# An antibody Fv against a lysine and its neighbouring glycine loop

A lysine stands just ahead of a loop of three glycines on this NlpC/P60 family protein from Nevskiaceae. It offers a binder both a hydrocarbon stem to lean against and a positive tip to pair with, while the glycines offer only backbone. All structures and binding outcomes here are computed, and none is measured.

Target sequence: MEALGQIGRPYRYGGTTQDGFDCSGLVQYSYAQAGIKIPRTTSEQLHAGKKISLSNALPGDLLFYKLGGGLHVALYVGDGRAVHAPARGRQVIVAPVDADFWQENFVTAIRVLR

Starting design: VH: QVQLQESGPGLVKPSETLSLTCTVSGFSVNNYFSHWVRQAPGKGLEWLGVIFGDEFRAYNTPFTSRLTISVDTSKNQFSLKLSSVTAADTAVYYCARADDDGDFHWGQGTLVTVSS VL: EIVLTQSPDFQSVTPKEKVTITCRASQSVGSYLHWYQQKPDQSPKLLIKHASELESGIPSRFSGSGSGTDFTLTINSLEAEDAATYYCQQNFGRPDTFGQGTKLEIK

The predicted pose of the binder on its target:
Amino acid sequence: MEALGQIGRPYRYGGTTQDGFDCSGLVQYSYAQAGIKIPRTTSEQLHAGKKISLSNALPGDLLFYKLGGGLHVALYVGDGRAVHAPARGRQVIVAPVDADFWQENFVTAIRVLR
Amino acid sequence: QVQLQESGPGLVKPSETLSLTCTVSGFSVNNYFSHWVRQAPGKGLEWLGVIFGDEFRAYNTPFTSRLTISVDTSKNQFSLKLSSVTAADTAVYYCARADDDGDFHWGQGTLVTVSS
Amino acid sequence: EIVLTQSPDFQSVTPKEKVTITCRASQSVGSYLHWYQQKPDQSPKLLIKHASELESGIPSRFSGSGSGTDFTLTINSLEAEDAATYYCQQNFGRPDTFGQGTKLEIK
Repeated sequence: MEALGQIGRPYRYGGTTQDGFDCSGLVQYSYAQAGIKIPRTTSEQLHAGKKISLSNALPGDLLFYKLGGGLHVALYVGDGRAVHAPARGRQVIVAPVDADFWQENFVTAIRVLR
Repeated sequence: QVQLQESGPGLVKPSETLSLTCTVSGFSVNNYFSHWVRQAPGKGLEWLGVIFGDEFRAYNTPFTSRLTISVDTSKNQFSLKLSSVTAADTAVYYCARADDDGDFHWGQGTLVTVSS
Repeated sequence: EIVLTQSPDFQSVTPKEKVTITCRASQSVGSYLHWYQQKPDQSPKLLIKHASELESGIPSRFSGSGSGTDFTLTINSLEAEDAATYYCQQNFGRPDTFGQGTKLEIK
């Protein structure tokens, strides 16, 4: 819900605010709006919960991808959609999880544990 | 200080399996994409494949039937097995780690010769 | 598969000259194009990442430019130690691919 309000915000390397986000910064910001503190980096977020299959994903689960050779995280928002802050020169977008590019580059899904 | 070191036999007989291990230090193999790249004598670089954790593997198309890349997190290692080798598989084999930007940190490389 | 074509394959150059190497991708890779230097019997060494970002510790005579399909590596005022083979690499598409290489020799 909170992540959907950020669609169109610019990508900023190291960004964690509405002025701009990187991928893990968008996730961190979205969780902070729900009162939940999670780690800043994509690698730390990968280890912040338990592994979930993509078919069992629920809104709020973190989806991890290979993007440009590095680890990328998006926030699952339900109905087969995820919110991304994907790269420099891009904006926060919504993308379907079943698009070919995202299916081919899917790594794992994580449910954050409290 | 990130370090990667390839190890394994330098000589492999035709039709057998080439097996290499990359031992890494300065980072956890769990946190980064790990790659194998090779270079035949006098030739260019050829990407073989990548692994991340248990769930993500991708191989260059010519190798999909012969190549297996695996990770052993307890030993902080990843490995390559290439089956049914021929002389065309003679090369220097490099392991590499992609950093957060996707840039490679390379091992020193190890020459593997396929010969009777 | 995204094919990277470098030009030239080989160039013999005089020290202090400016050298330009090009890399053309068969389809857009955005800025996910990287440049490596490889000297004989050594591992490749990263020079430029993301088309134009100079890697830490690399001399400022190296620079990169381009986006999409057309990329350039420039060496201003070539030095003797720059004799090497240069590769472009993309990691946007699967598989990752390398250009065929450009060999630079001095003199």

Binder residues carry the label VH or VL, and unlabelled residues belong to the target. Numbering runs sequentially along each chain, without an antibody scheme.

The lysine is K66. At the start, VH F33 and VH F56 lie against it, and VL D96 pairs with its charge. Each mutant is built on the best design so far and compared with it.

## VH F56→L + VL Y32→W

VH F56, in CDR-H2, rests against K66, N105 and V107, and VL Y32, in CDR-L1, covers G68. With both replacements in place, the binder is predicted to fall far short of the starting design.

The mutant has no reliable modelled pose. Leucine may cover less surface than the ring, or tryptophan may crowd the glycine loop, but the effects cannot be separated. Neither is kept.

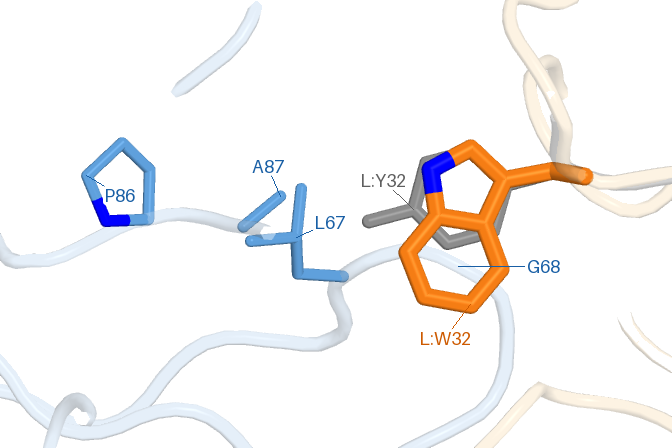
VL Y32→W is overlaid on the earlier pose near L67, G68, P86 and A87, with the old side chain gray, the new one orange and target residues blue. The close-ups each come from a single predicted structure, whose polar contacts are dashed; the text goes by what most predictions agree on, which may be fewer bonds.

## VH G102→E + VL Y32→N

VH G102, in CDR-H3, grazes G68, G69 and G70, the same loop that VL Y32 leans on. It seems from the prediction that this mutant binds far less strongly than the best design so far, and it is dropped.

Its contacts are uncertain. Glutamate brings bulk and charge to a stretch with no side chain to pair with, and asparagine gives up a broad packing surface. Either could be costly.

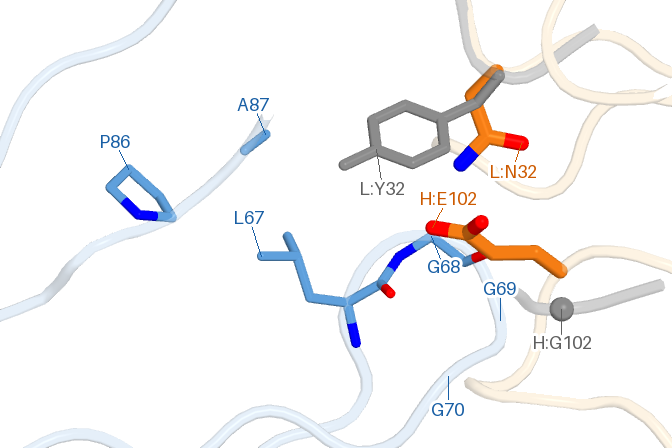
VH G102→E + VL Y32→N is overlaid on the earlier pose beside L67, G68, G69 and G70.

## VH F33→L + VL N91→A

VH F33, in CDR-H1, nestles among K66, G70, L71 and V107. VL N91, in CDR-L3, lies against G68 and G69 and hydrogen-bonds to the G68 backbone. The mutant shows far poorer predicted binding and is set aside.

No trustworthy complex emerges. Leucine lacks the flat face of a ring and alanine has no amide, so lost packing, a lost hydrogen bond or both may be responsible.

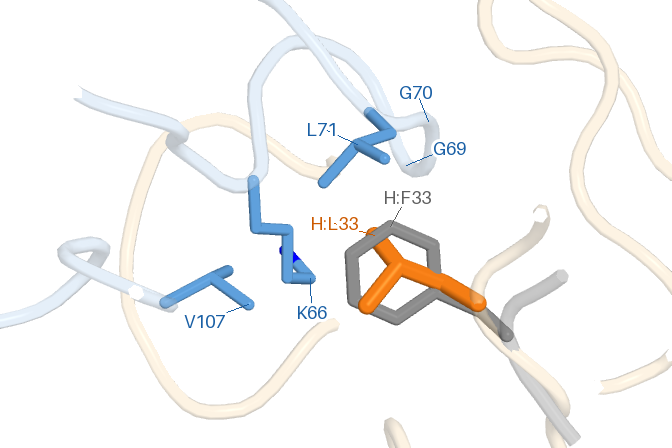
VH F33→L is shown among K66, G69, G70, L71 and V107.

## VL D96→T

VL D96, in CDR-L3, forms the salt bridge with K66. With threonine in its place, the binder is predicted to underperform the best design so far by a wide margin.

The mutant cannot be placed with confidence, but a single replacement pins the loss to this position. Threonine is polar yet neutral, which suggests that the lysine needs an opposite charge nearby. The aspartate stays.

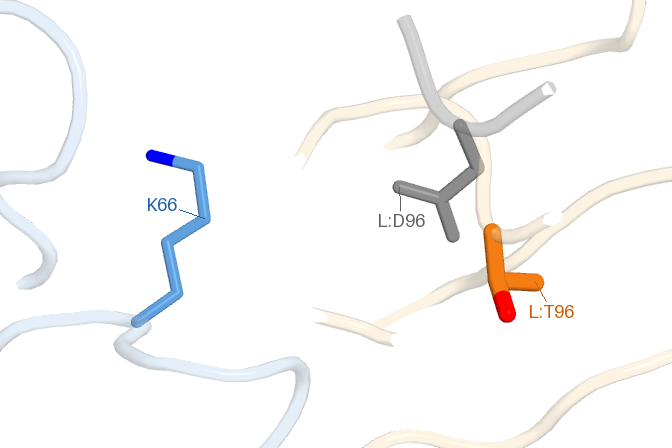
VL D96→T is shown next to K66.

## VH N31→Y + VL Y32→A

VH N31, in CDR-H1, hydrogen-bonds to H47, while VL Y32 sits over G68. This mutant appears, by computation, to bind far less strongly than the best design so far and is discarded.

Its pose is unresolved. Tyrosine may be too long to reproduce the asparagine's hydrogen bond, and alanine may leave G68 uncovered.

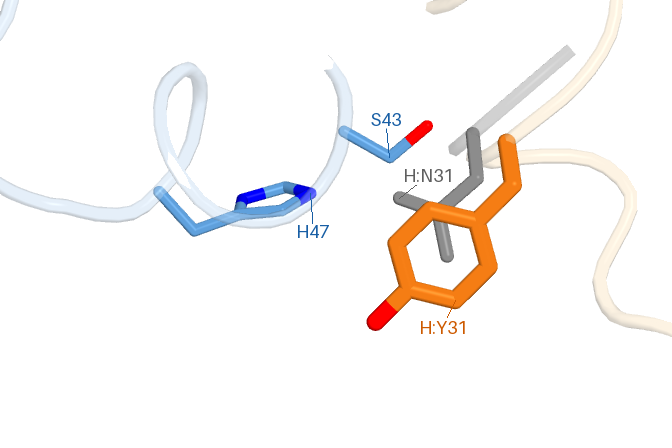
VH N31→Y is shown with S43 and H47.

## VH A98→L + VH D101→W

Both CDR-H3 residues make only glancing contact, VH A98 with G69 and VH D101 with Y13 and G68. The mutant shows much poorer computed binding, so neither replacement is kept.

There is no dependable pose to inspect. Both side chains grow, making crowding or a reshaped CDR-H3 plausible. A light contact does not necessarily mean there is room to fill.

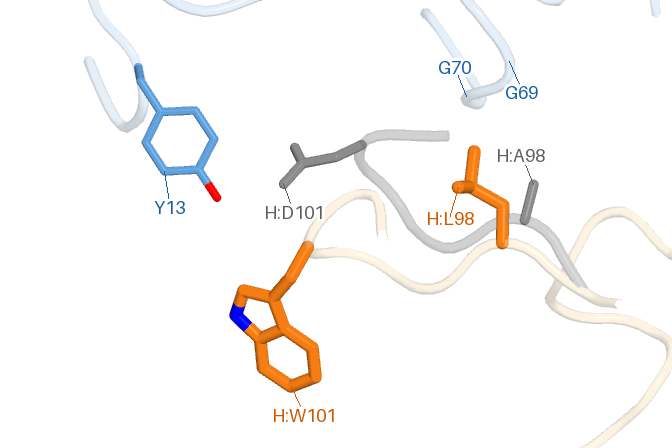
VH A98→L + VH D101→W is overlaid on the earlier pose near Y13, G69 and G70.

## VH F33→E

The ring of VH F33 touches K66, G70, L71 and V107. With glutamate there, the binder is expected to do far worse than the best design so far.

The new contacts are unknown. An acid near K66 might look attractive, but the lysine already has a partner, and burying a charge against L71 and V107 probably costs more than it returns. Phenylalanine stays.

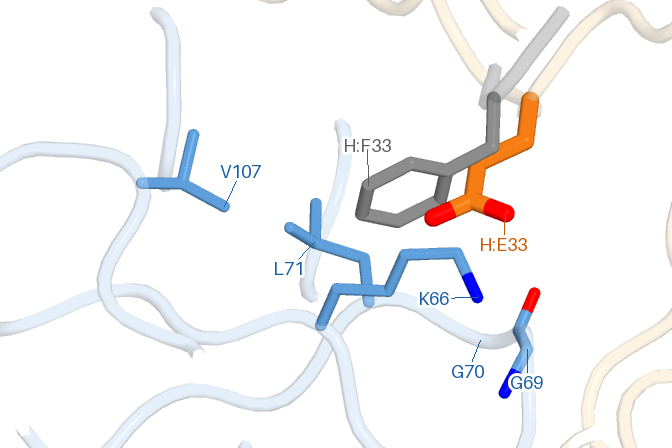
VH F33→E is shown among K66, G69, G70, L71 and V107.

## VH N31→Q + VH F33→Y

VH N31 bonds to H47, and VH F33 fits against K66, G70, L71 and V107. It seems that this mutant, as modelled, binds far less strongly than the best design so far, and it is dropped.

Although both replacements are conservative, no convincing pose results. The longer amide may overshoot H47, or the added hydroxyl may find no room or partner.

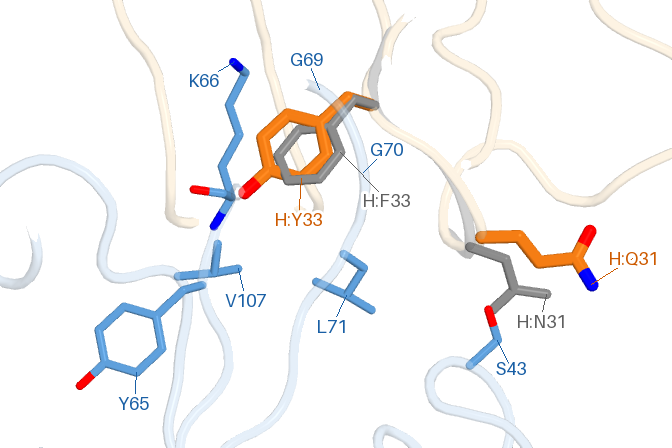
VH N31→Q + VH F33→Y is overlaid on the earlier pose near S43, Y65, K66, L71 and V107.

## VH F33→W + VH E55→R

VH F33 occupies the patch around L71 and V107, and VH E55, in CDR-H2, lies along K51 in a salt bridge. The mutant shows far poorer predicted binding and is not kept.

Its placement is uncertain. Arginine could repel K51, and tryptophan could overfill the space that phenylalanine occupies. This pair cannot tell us which matters more.

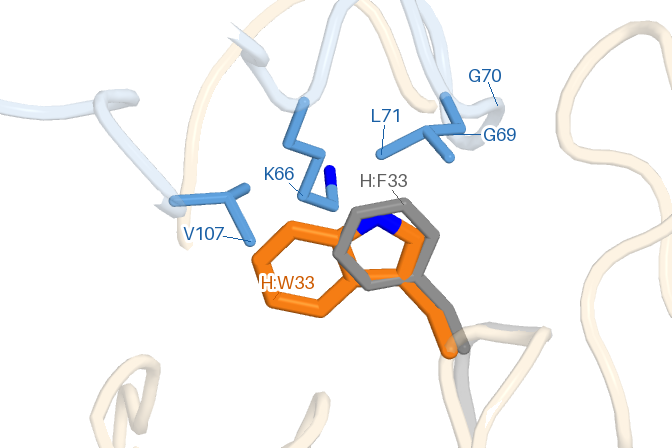
VH F33→W is overlaid on the earlier pose among K66, G69, G70, L71 and V107.

## VH F52→V

VH F52, in CDR-H2, presses on the hydrophobic side chains of L46, L71 and V107. With valine in place, the binder is predicted to underperform the best design so far.

No firm pose is available, but valine is probably too short to span this patch, despite being hydrophobic. The ring is retained.

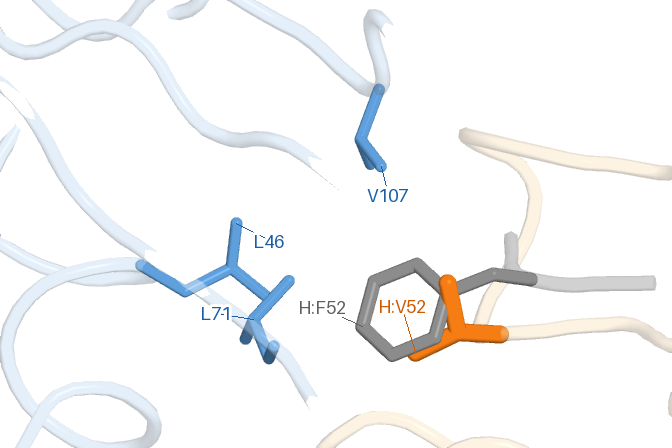
VH F52→V is shown with L46, L71 and V107.

## VH G102→Q

VH G102 skims G68, G69 and G70. The glutamine mutant seems, in the prediction, to bind less strongly than the best design so far, so glycine stays.

Its contacts cannot be assigned reliably. Because glutamine is neutral, charge is not needed to cause trouble here. The position may favor glycine's small size or its backbone flexibility.

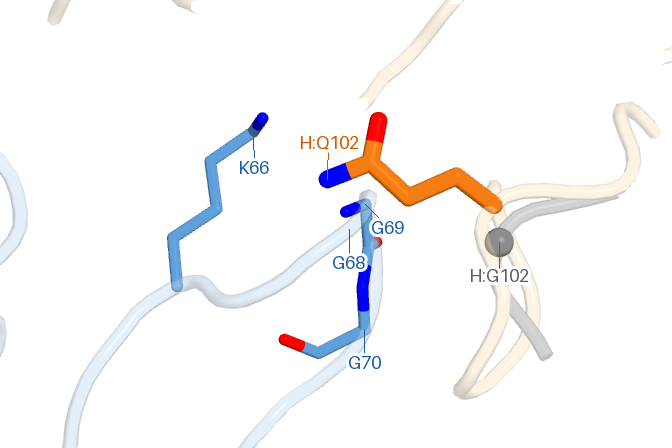
VH G102→Q is overlaid on the earlier pose beside K66, G68, G69 and G70.

## VL N91→Q

VL N91 touches G68 and G69 and hydrogen-bonds to the backbone of G68. The mutant shows better predicted binding and becomes the best design so far.

VL Q91 lies against G69, and a backbone-to-backbone hydrogen bond with G69 replaces the bond to G68. Since the new bond does not use the glutamine's amide, the longer side chain may help indirectly, by changing how CDR-L3 settles against the glycine loop.

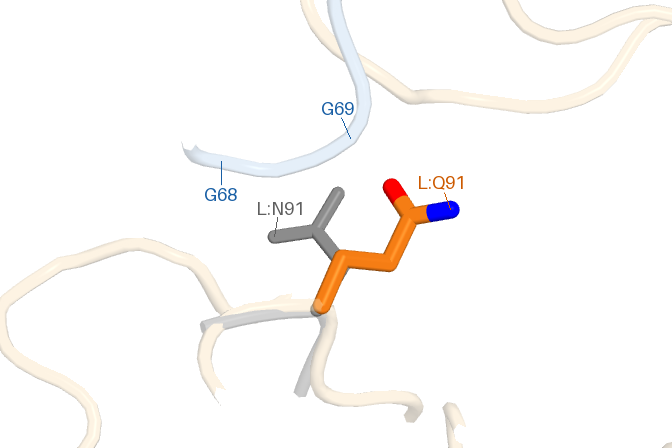
VL N91→Q is shown with G68 and G69.

## VL S31→K + VL P95→T

Neither VL S31, in CDR-L1, nor VL P95, in CDR-L3, touches the target consistently. With both replacements added to VL N91→Q, the binder is predicted to outperform the best design so far, and both are carried forward.

VL K31 only brushes R90, and VL T95 only brushes K66. The larger changes occur nearby: VL Y32 now reaches L67, VL G93 gains a backbone hydrogen bond to K66, and VL R94 gains one to N105. Removing proline may free CDR-L3 to align with the target, though neither replacement is tested alone.

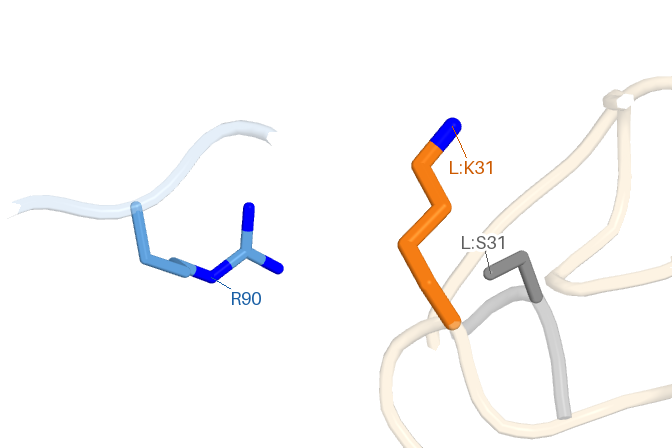
VL S31→K is shown near R90.

## VH D101→N + VL Y32→L

At this stage VH D101 grazes G68, and VL Y32 rests on L67 and G68. It seems that this mutant binds, by prediction, about as strongly as the best design so far, which stays unchanged.

VH N101 lightly touches Y13 and G68, while VL L32 keeps G68 and loses L67. Unless opposing effects cancel, neither the acid nor the aromatic ring looks essential in this background.

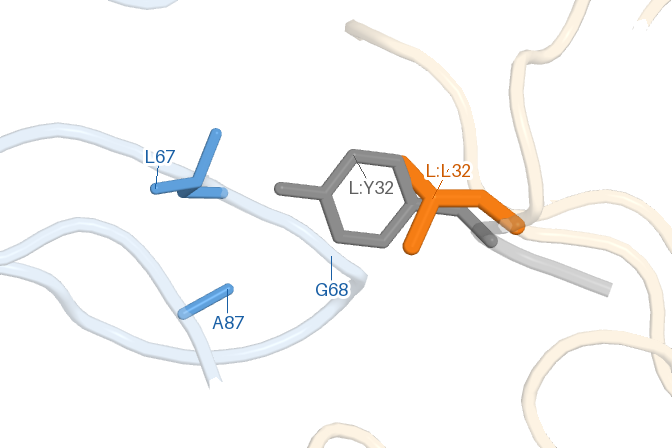
VL Y32→L is shown with L67, G68 and A87.

## VH S34→W

VH S34, in CDR-H1, has no lasting contact with the target. The mutant shows essentially unchanged predicted binding and is not adopted.

Tryptophan makes no lasting contact either. The position probably faces away from the interface, even though its neighbour VH F33 is central to it.

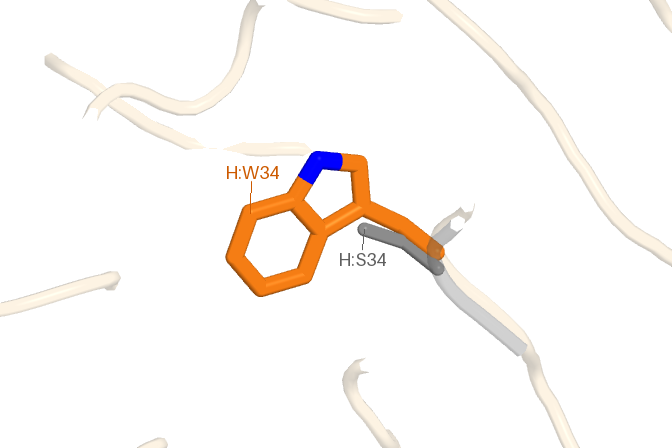
VH S34→W is shown with no target residue close enough to draw.

## VH E55→F + VH G102→Q

VH E55 now pairs with K51 and leans on V107 and T108, while VH G102 skims the glycine loop. With these replacements in place, the binder is predicted to underperform the best design so far, and both are dropped.

VH F55 touches L46, K51, V107 and T108 but cannot form the salt bridge. VH Q102 presses on G68 and G69, and VH F33 loses V107. The new packing apparently fails to repay these losses. VH G102→Q was already unfavorable alone, so the effect of the phenylalanine remains unclear.

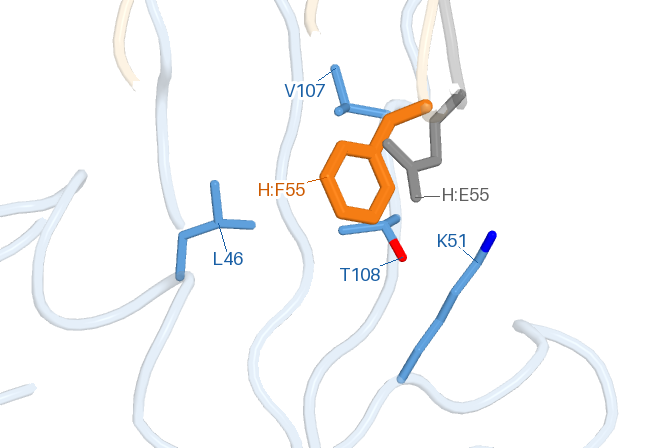
VH E55→F is shown with L46, K51, V107 and T108.

## VL S31→K + VL N91→Q + VL P95→T

The best design overall carries these three VL replacements and an unchanged VH. It is predicted to bind far better than the start, and its interface is modelled with confidence.

Final design: VH: QVQLQESGPGLVKPSETLSLTCTVSGFSVNNYFSHWVRQAPGKGLEWLGVIFGDEFRAYNTPFTSRLTISVDTSKNQFSLKLSSVTAADTAVYYCARADDDGDFHWGQGTLVTVSS VL: EIVLTQSPDFQSVTPKEKVTITCRASQSVGKYLHWYQQKPDQSPKLLIKHASELESGIPSRFSGSGSGTDFTLTINSLEAEDAATYYCQQQFGRTDTFGQGTKLEIK

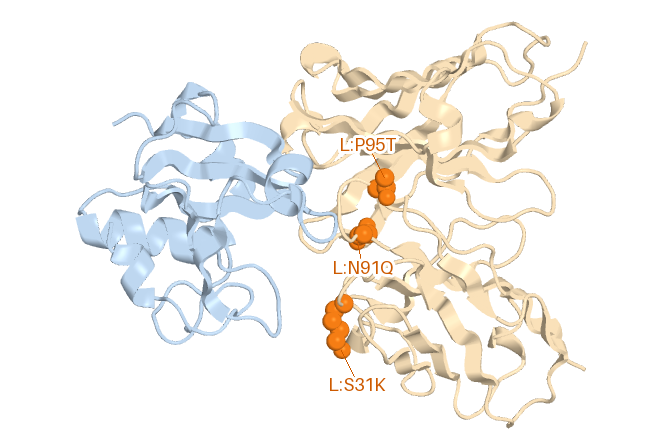
The whole final complex is shown with the target pale blue, the binder pale orange and side chains that differ from the start as orange spheres.

## What this target wants from a binder

The predictions favor an acid at VL 96 to meet K66, and phenylalanines at VH 33 and VH 52 to cover the hydrophobic surface around L71 and V107. Single replacements support each of these. VH F56 against K66, VH E55 opposite K51 and VH N31 beside H47 also look worth keeping, though they are changed only in pairs.

Around the glycine loop, the predictions favor a close backbone fit. That means glycine at VH 102, glutamine at VL 91, and the pair VL K31 and VL T95, which comes with new backbone hydrogen bonds to K66 and N105. VL 32 covers G68 with tyrosine, and leucine appears acceptable too.

The predictions argue against neutralizing the partner of K66, putting an acid at VH 33, shrinking VH 52 or adding bulk to CDR-H3 where it faces the glycines. They favor preserving the aromatic and charged contacts while adjusting how the VL loops meet the target.